A tryptophan, the only one in the target chain, lay at a binding site otherwise built largely from helical tyrosines, aliphatic side chains and charged residues. The target was H-NS/StpA-binding protein 2 from Kluyvera, and the binder was a nanobody. The structures and binding effects described here, however plausible, were computed rather than measured.

Target sequence: MTVLDYLLKFRKVNSLETLEKLYDHLNYSLTSTEELINMYRAADHRRAELVSGGRLYDVGQVPKSVWRFVQ

Starting nanobody: QVQLQESGGGLVQAGGSLRLSCAKSGRPIRLVSMGWFRQAPGKEREFVAAIFLITGTTNYADSVKGRFTILRDKGMNTAYLQMNSLEPEDTAVYYCAATKRSLEHGFEPQFWGQGTQVTVSS

This is the structural model for those sequences.
Amino acid sequence: MTVLDYLLKFRKVNSLETLEKLYDHLNYSLTSTEELINMYRAADHRRAELVSGGRLYDVGQVPKSVWRFVQ
Amino acid sequence: QVQLQESGGGLVQAGGSLRLSCAKSGRPIRLVSMGWFRQAPGKEREFVAAIFLITGTTNYADSVKGRFTILRDKGMNTAYLQMNSLEPEDTAVYYCAATKRSLEHGFEPQFWGQGTQVTVSS
């Protein structure tokens, strides 16, 4: 699965709490380095969207100013 | 619950070496990054080194580059800090730190060890 594929999976949830539960499950269950890296990028992207009031950004297009709010 | 336990601290003469270890135990979660911070008396805690566990990518504070090396085991539950060419200014409590969250824009620890004392005498 690509970064976008994981991002679309994460966009099915709308709170940081539910996002982190899905992330924890995937972080436990995935074994491929490539899959984990793609999933990590997508999860961090979705965290940025949720702290921006749910605004959607294309992959690679999250403004630098948003990242200071992702914890 | 995730627990981090440091070991390997102690007293060493200037120019000497020490190797710190940090073992993760508790819940079977995959850590993403592990690292080390240190705090000398009267100073703020400062970043020393971090490693992104799945790739082995490392980052170091400028003050320790070339002298300290962060290492991981293949099980990704243990990190090491090899400290060479130690100076009295390296004297501090060294804290292991880790996170399970993938943060592209920094190392923000979620889990902390209790600390291990390193004392470098002249």

Numbering ran sequentially along each chain, not by an antibody scheme. In the starting model, the binder's CDR1 loop hydrogen-bonded to target Asn27, CDR2 rested on target Thr33, Ile37 and Tyr40, and CDR3 reached target Glu20, Asp24 and the tryptophan, Trp67. Each trial edited the best design so far, called the template, and was compared with it.

Trial 1 flagged p.Pro28Phe/p.Arg30Phe/p.Thr55Trp/p.Ser102Pro as probably far looser than the template. Binder Arg30 had hydrogen-bonded to the backbone of target Asn27 and Leu30, which a phenylalanine side chain cannot do. Binder Ser102 had rested on target Tyr40, while the other edited positions only grazed the surface. The variant could not be placed reliably, and no single edit could be blamed.

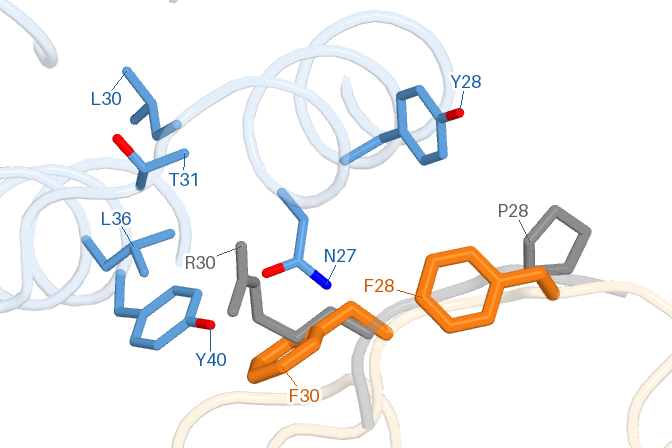
Edits p.Pro28Phe/p.Arg30Phe laid onto the template's pose near target Asn27, Tyr28 and Leu36, with old side chains gray, new ones orange and target residues blue. Throughout, dashed lines are the polar contacts of just the one model drawn; the text follows the consensus of the predictions, so the two can differ.

In trial 2, the p.Arg101Asp variant's affinity was estimated to be far lower than the template's. This CDR3 arginine had formed a salt bridge with target Glu20, lain against Arg47 and Gln71, and hydrogen-bonded to the Gln71 backbone. No dependable pose emerged, but a short acidic side chain would plausibly lose that reach and repel Glu20.

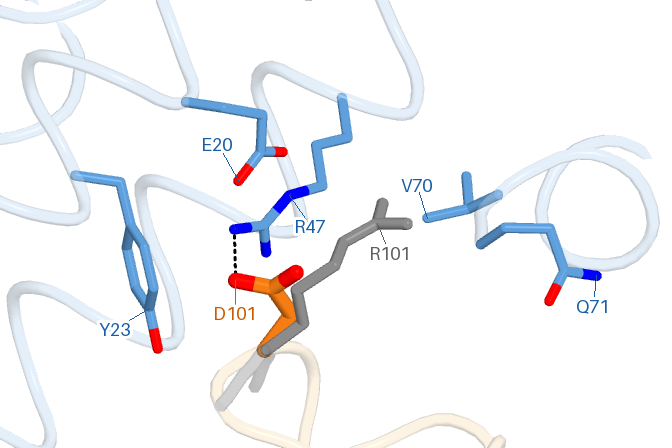
Edit p.Arg101Asp beside target Glu20, Arg47 and Gln71.

The binder bearing p.Arg30His/p.Phe52Trp/p.Arg101Tyr/p.Ser102Asp, in trial 3, was predicted to stick far worse than the template. It gave up the arginines that had engaged target Asn27 and Glu20, and altered residues that had leaned on target Tyr40. Its placement was too uncertain to show which change mattered.

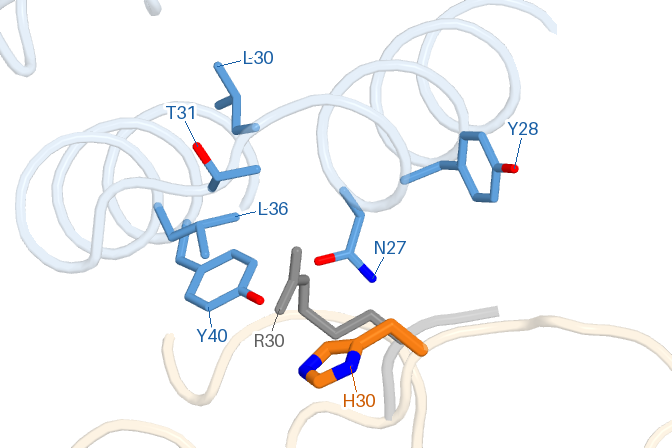
Edit p.Arg30His laid onto the template's pose near target Asn27, Leu30 and Leu36.

Trial 4 marked p.Ile54Thr as probably looser than the template. In CDR2, the isoleucine had covered target Thr33, Ile37 and Tyr40. Threonine is also branched but is smaller and polar, so it presumably suited this greasy patch less well, although no trustworthy pose was available to show it.

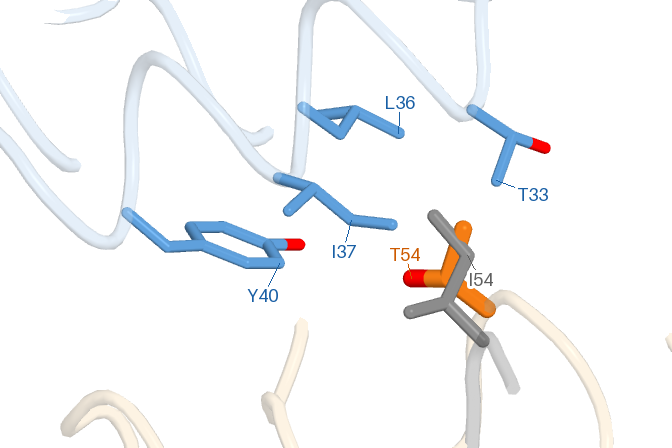
Edit p.Ile54Thr beside target Thr33, Ile37 and Tyr40.

For p.Arg101Ala, in trial 5, estimated affinity was lower than the template's. Alanine lost the salt bridge to target Glu20 and only brushed Arg47 and Gln71. Neighboring binder Lys100 gained contact with target Tyr23, apparently too little to make up for the missing side chain.

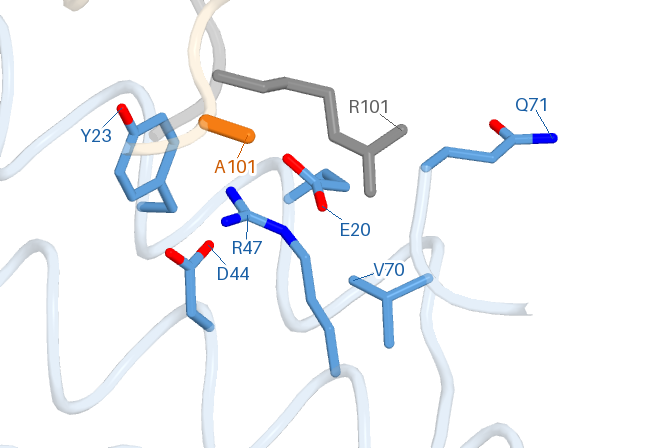
Edit p.Arg101Ala with target Glu20, Tyr23, Arg47 and Gln71.

With p.Arg101Tyr, in trial 6, the binder was expected to hold the target less well than the template did. The ring lay against target Glu20, Arg47 and Gln71, but the salt bridge and the hydrogen bond to the Gln71 backbone were gone. Aromatic bulk seemed an inadequate replacement for them.

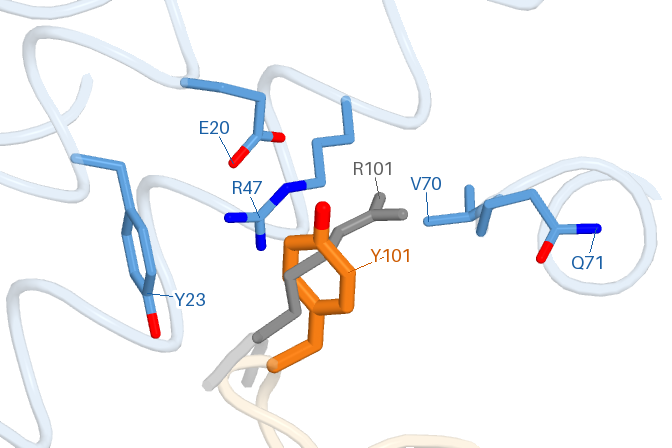
Edit p.Arg101Tyr among target Glu20, Arg47 and Gln71.

Trial 7 flagged p.Glu108Arg as probably tighter than the template. The CDR3 glutamate had made no lasting contact, whereas arginine hydrogen-bonded to the backbone of target Trp67 and Val70. Backbone carbonyls need a donor, which arginine supplies and glutamate does not, and this likely explained the gain. Although binder Arg30 slipped off target Leu36, the edit was carried forward.

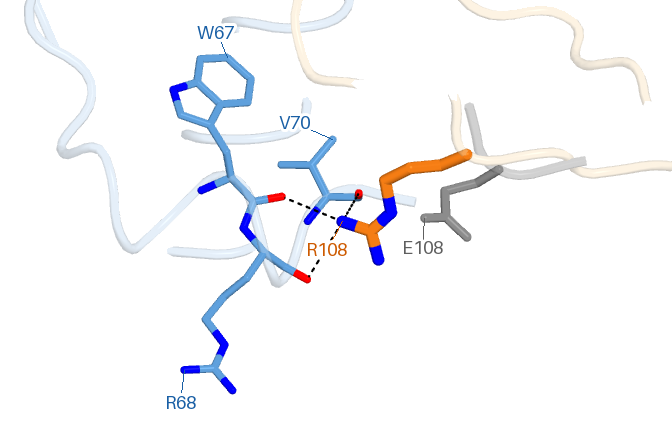
Edit p.Glu108Arg near target Trp67, Arg68 and Val70.

In trial 8, the affinity of the p.Thr55Ile/p.Arg101Ile/p.Ser102Trp/p.Leu103Gly variant was estimated to be higher than the template's. Where serine had touched only target Tyr40, binder Trp102 spread across Ile37, Tyr40 and Arg41. Its backbone hydrogen-bonded to target Asp44, as did that of binder Gly103, which replaced a leucine without steady contacts.

Binder Ile101 gave up the bridge to target Glu20 but settled against Val70 and Gln71 and removed a positive charge from beside Arg47. Binder Ile55 merely skimmed target Thr33 and Ile37. Broader packing and backbone bonding plausibly helped, though the credit could not be divided. All four edits entered the template.

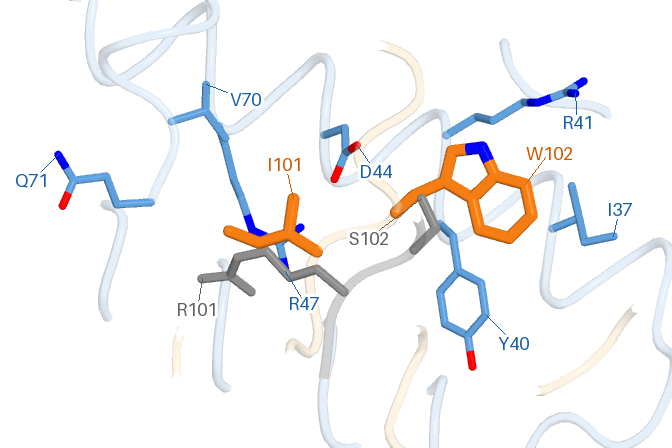
Edits p.Arg101Ile/p.Ser102Trp with target Ile37, Tyr40, Arg41, Asp44, Val70 and Gln71.

The binder bearing p.Lys100Arg, in trial 9, was predicted to stick worse than the template. Like lysine, arginine bridged to target Glu20 and Asp24 and lay against Tyr23. However, it also brought its charge close to target Arg47, so repulsion may have penalized this conservative swap.

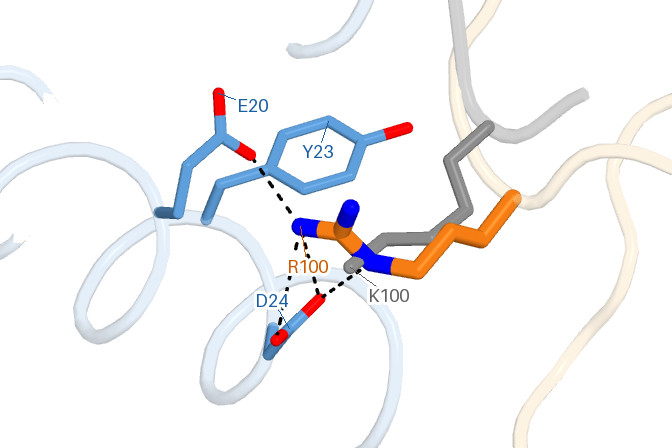
Edit p.Lys100Arg facing target Glu20, Tyr23 and Asp24.

Trial 10 marked p.Ser33Thr/p.Thr57Ser/p.Ile101Tyr/p.Trp102Tyr as probably much looser than the template. Binder positions 33 and 57 stayed off the target, and Tyr101 gained a hydrogen bond to target Glu20. Binder Tyr102, however, lacked tryptophan's contact with target Ile37 and its backbone bond to Asp44, while binder His105 and Arg108 lost their hydrogen bonds to target Trp67. The damage appeared to be spread along CDR3.

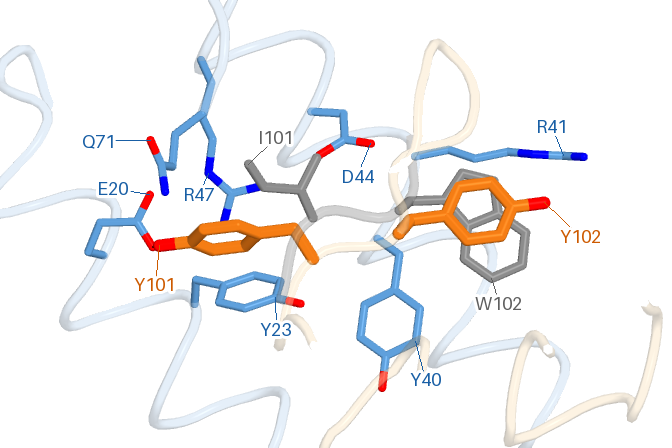
Edits p.Ile101Tyr/p.Trp102Tyr with target Glu20, Tyr40, Arg41 and Arg47.

In trial 11, the p.Ser33Ile variant's estimated affinity fell below the template's. Neither side chain at this CDR1 position made steady contact with the target, so direct interactions did not explain the result. Binder Lys100 lost its bridge to target Glu20 and its packing against Tyr23, suggesting that the added bulk shifted the loops.

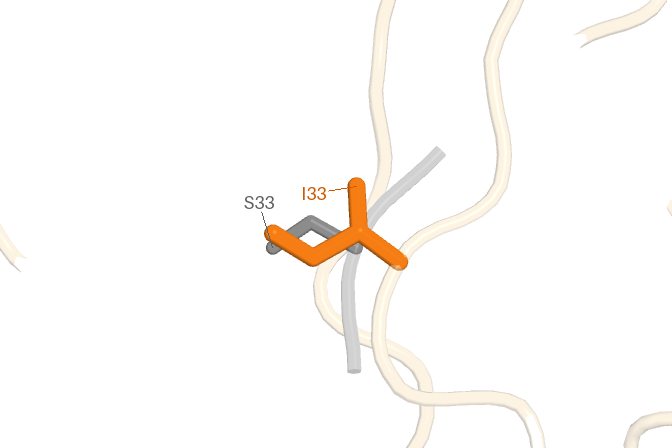
Edit p.Ser33Ile, with no target residue near enough to be drawn.

The binder carrying p.Ile101Leu, in trial 12, was predicted to stick better than the template. Leucine kept the contacts with target Val70 and Gln71 and added Arg47, while binder Trp102 now also pressed against target Asp44. Moving the branch one carbon farther from the backbone seemingly improved the fit without adding size or charge. The edit was kept.

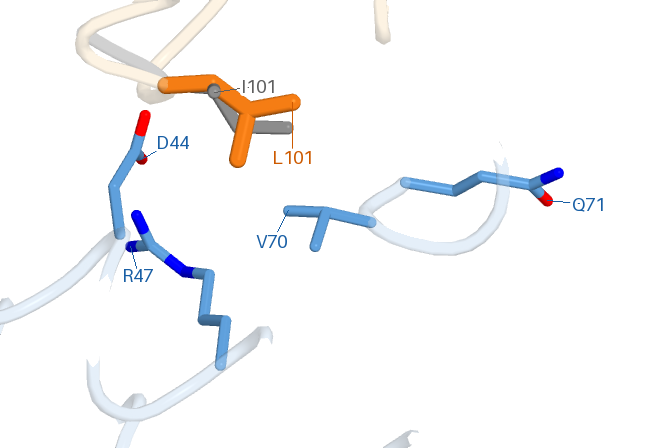
Edit p.Ile101Leu among target Asp44, Arg47, Val70 and Gln71.

Trial 13 flagged p.Ile54Tyr/p.Leu101Asn/p.Gly103His/p.Arg108Gln as probably far looser than the template. Binder Asn101 hydrogen-bonded to target Arg47, binder His103 to target Asp44 and Gln71, and binder Gln108 retained the bond to the target's Val70 backbone. Yet binder Tyr54 hardly reached the surface, Asn101 left target Val70, and Trp102 lost target Ile37 and its backbone bond to Asp44. The new polar contacts apparently could not repay these losses.

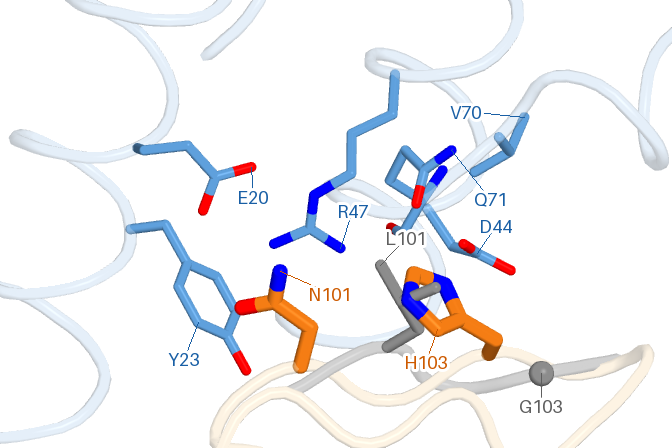
Edits p.Leu101Asn/p.Gly103His near target Asp44, Arg47, Val70 and Gln71.

For p.Leu101Pro, in trial 14, affinity was estimated to be far below the template's. Proline still touched target Arg47 and Gln71 but no longer Val70, and adjacent binder Trp102 lost its packing against target Arg41 and Asp44. Proline restricts backbone geometry, so it may have bent the loop and displaced its neighbor.

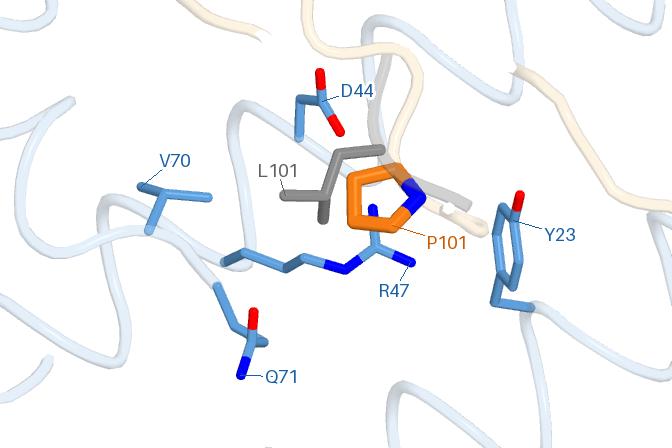
Edit p.Leu101Pro beside target Asp44, Arg47, Val70 and Gln71.

With p.Arg108Gly, in trial 15, the binder was expected to hold on far more weakly than the template. Glycine had no side chain to replace arginine's hydrogen bond to the backbone of target Val70, and it may also have made CDR3 floppier. The variant found no convincing position on the target, leaving both explanations tentative.

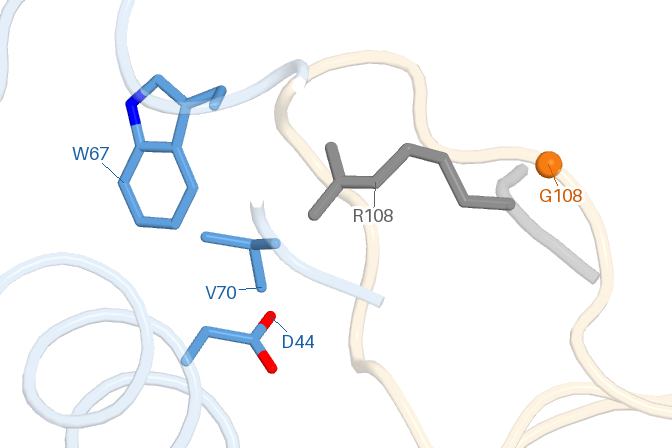
Edit p.Arg108Gly near target Asp44, Trp67 and Val70.

Trial 16 marked p.Gly103Arg as probably looser than the template. Arginine exchanged glycine's backbone bond to target Asp44 for a salt bridge and reached Val70 and Gln71. It also sat near the like charge of target Arg47, and binder Lys100 lost its bridge to target Glu20. A new salt bridge, it seemed, could cost more in its surroundings than it earned.

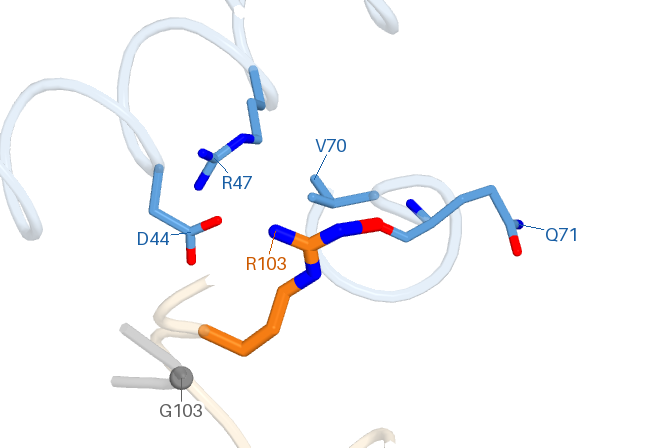
Edit p.Gly103Arg with target Asp44, Arg47, Val70 and Gln71.

In trial 17, the p.Arg30Leu variant's affinity was estimated to be much lower than the template's. Leucine kept the bond from its own backbone to target Asn27 and rested against Asn27 and Tyr28. Arginine's side-chain hydrogen bonds to Asn27 vanished, as did its contact with target Leu36, suggesting that this spot called for both reach and a donor.

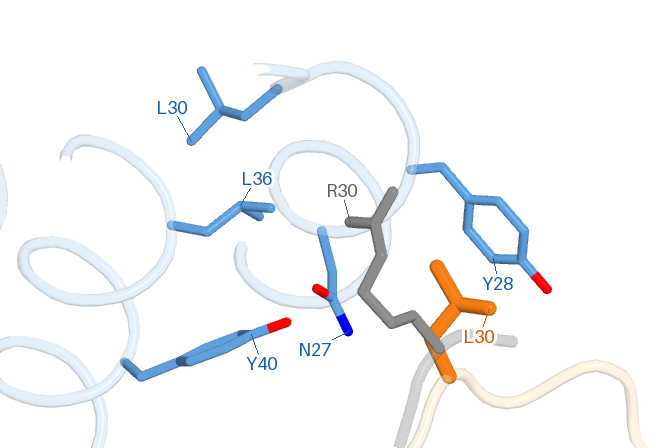
Edit p.Arg30Leu beside target Asn27, Tyr28 and Leu36.

The binder bearing p.Lys100Asn, in trial 18, was predicted to stick far worse than the template. The backbone hydrogen bond to target Tyr23 survived, but the short, neutral asparagine neither bridged to Glu20 and Asp24 nor lay along the Tyr23 ring. Together with trial 9, this implied that both the charge and its placement mattered.

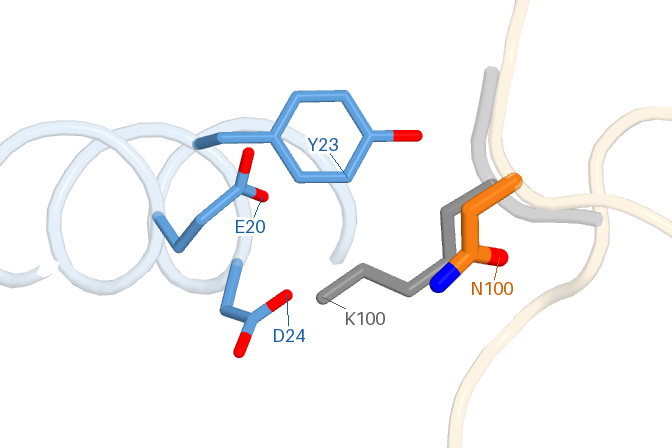
Edit p.Lys100Asn facing target Glu20, Tyr23 and Asp24.

Trial 19 flagged p.Ile55Met/p.Trp102Tyr/p.Gly103Ile/p.Arg108Lys as probably far looser than the template. Binder Met55 settled on target Ile37, while binder Tyr102 lost that contact and switched its backbone bonding from target Asp44 to Tyr23 and Arg47. Binder Ile103 also lost the Asp44 bond, and binder Lys108 touched target Gln71 instead of bonding to Val70. Weakened CDR3 anchoring was a likely cause, though no edit was isolated.

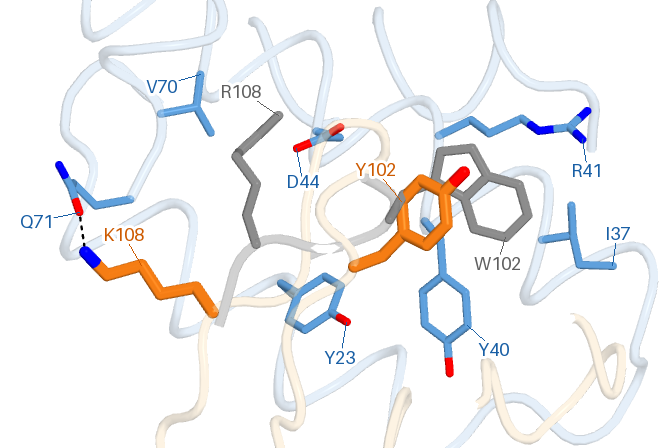
Edits p.Trp102Tyr/p.Arg108Lys with target Ile37, Tyr40, Asp44, Val70 and Gln71.

The best design overall was the template reached in trial 12. It carried p.Thr55Ile/p.Arg101Leu/p.Ser102Trp/p.Leu103Gly/p.Glu108Arg, had a confidently modelled interface, and was predicted to bind far better than the starting nanobody.

Final sequence: QVQLQESGGGLVQAGGSLRLSCAKSGRPIRLVSMGWFRQAPGKEREFVAAIFLIIGTTNYADSVKGRFTILRDKGMNTAYLQMNSLEPEDTAVYYCAATKLWGEHGFRPQFWGQGTQVTVSS

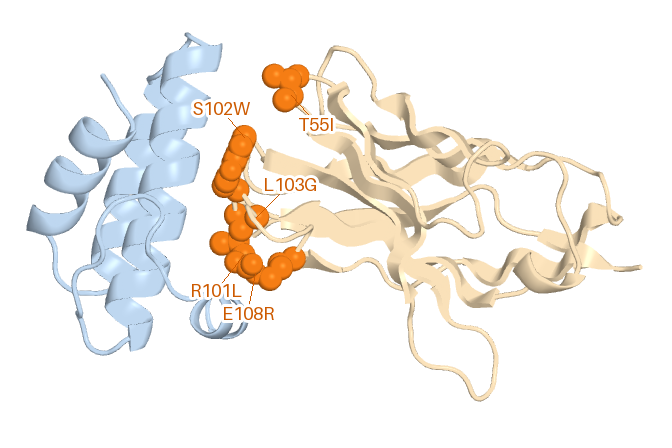
The final complex, with the target pale blue, the binder pale orange and side chains that differ from the start as orange spheres.

The predictions favored a binder with long, basic side chains at distinct anchor points: Lys100 for target Glu20 and Asp24, Arg30 for target Asn27, and Arg108 for the target backbone at Val70. They also favored aliphatic packing, with binder Ile54 on target Thr33 and Leu36, and binder Leu101 against target Arg47, Val70 and Gln71. Binder Trp102, never tested alone, supplied a broad ring over target Ile37, Tyr40 and Arg41, while binder Gly103 offered its backbone to target Asp44. Binder His105 met target Trp67 but was never edited.

The changes to avoid, by these predictions, were those that stripped the basic anchors, put arginine at binder position 100 or 103 near target Arg47, placed threonine at 54, or added bulk at 33. At binder position 101, aspartate, alanine, tyrosine and proline were all disfavored, and the uncharged, well-fitting leucine fared best.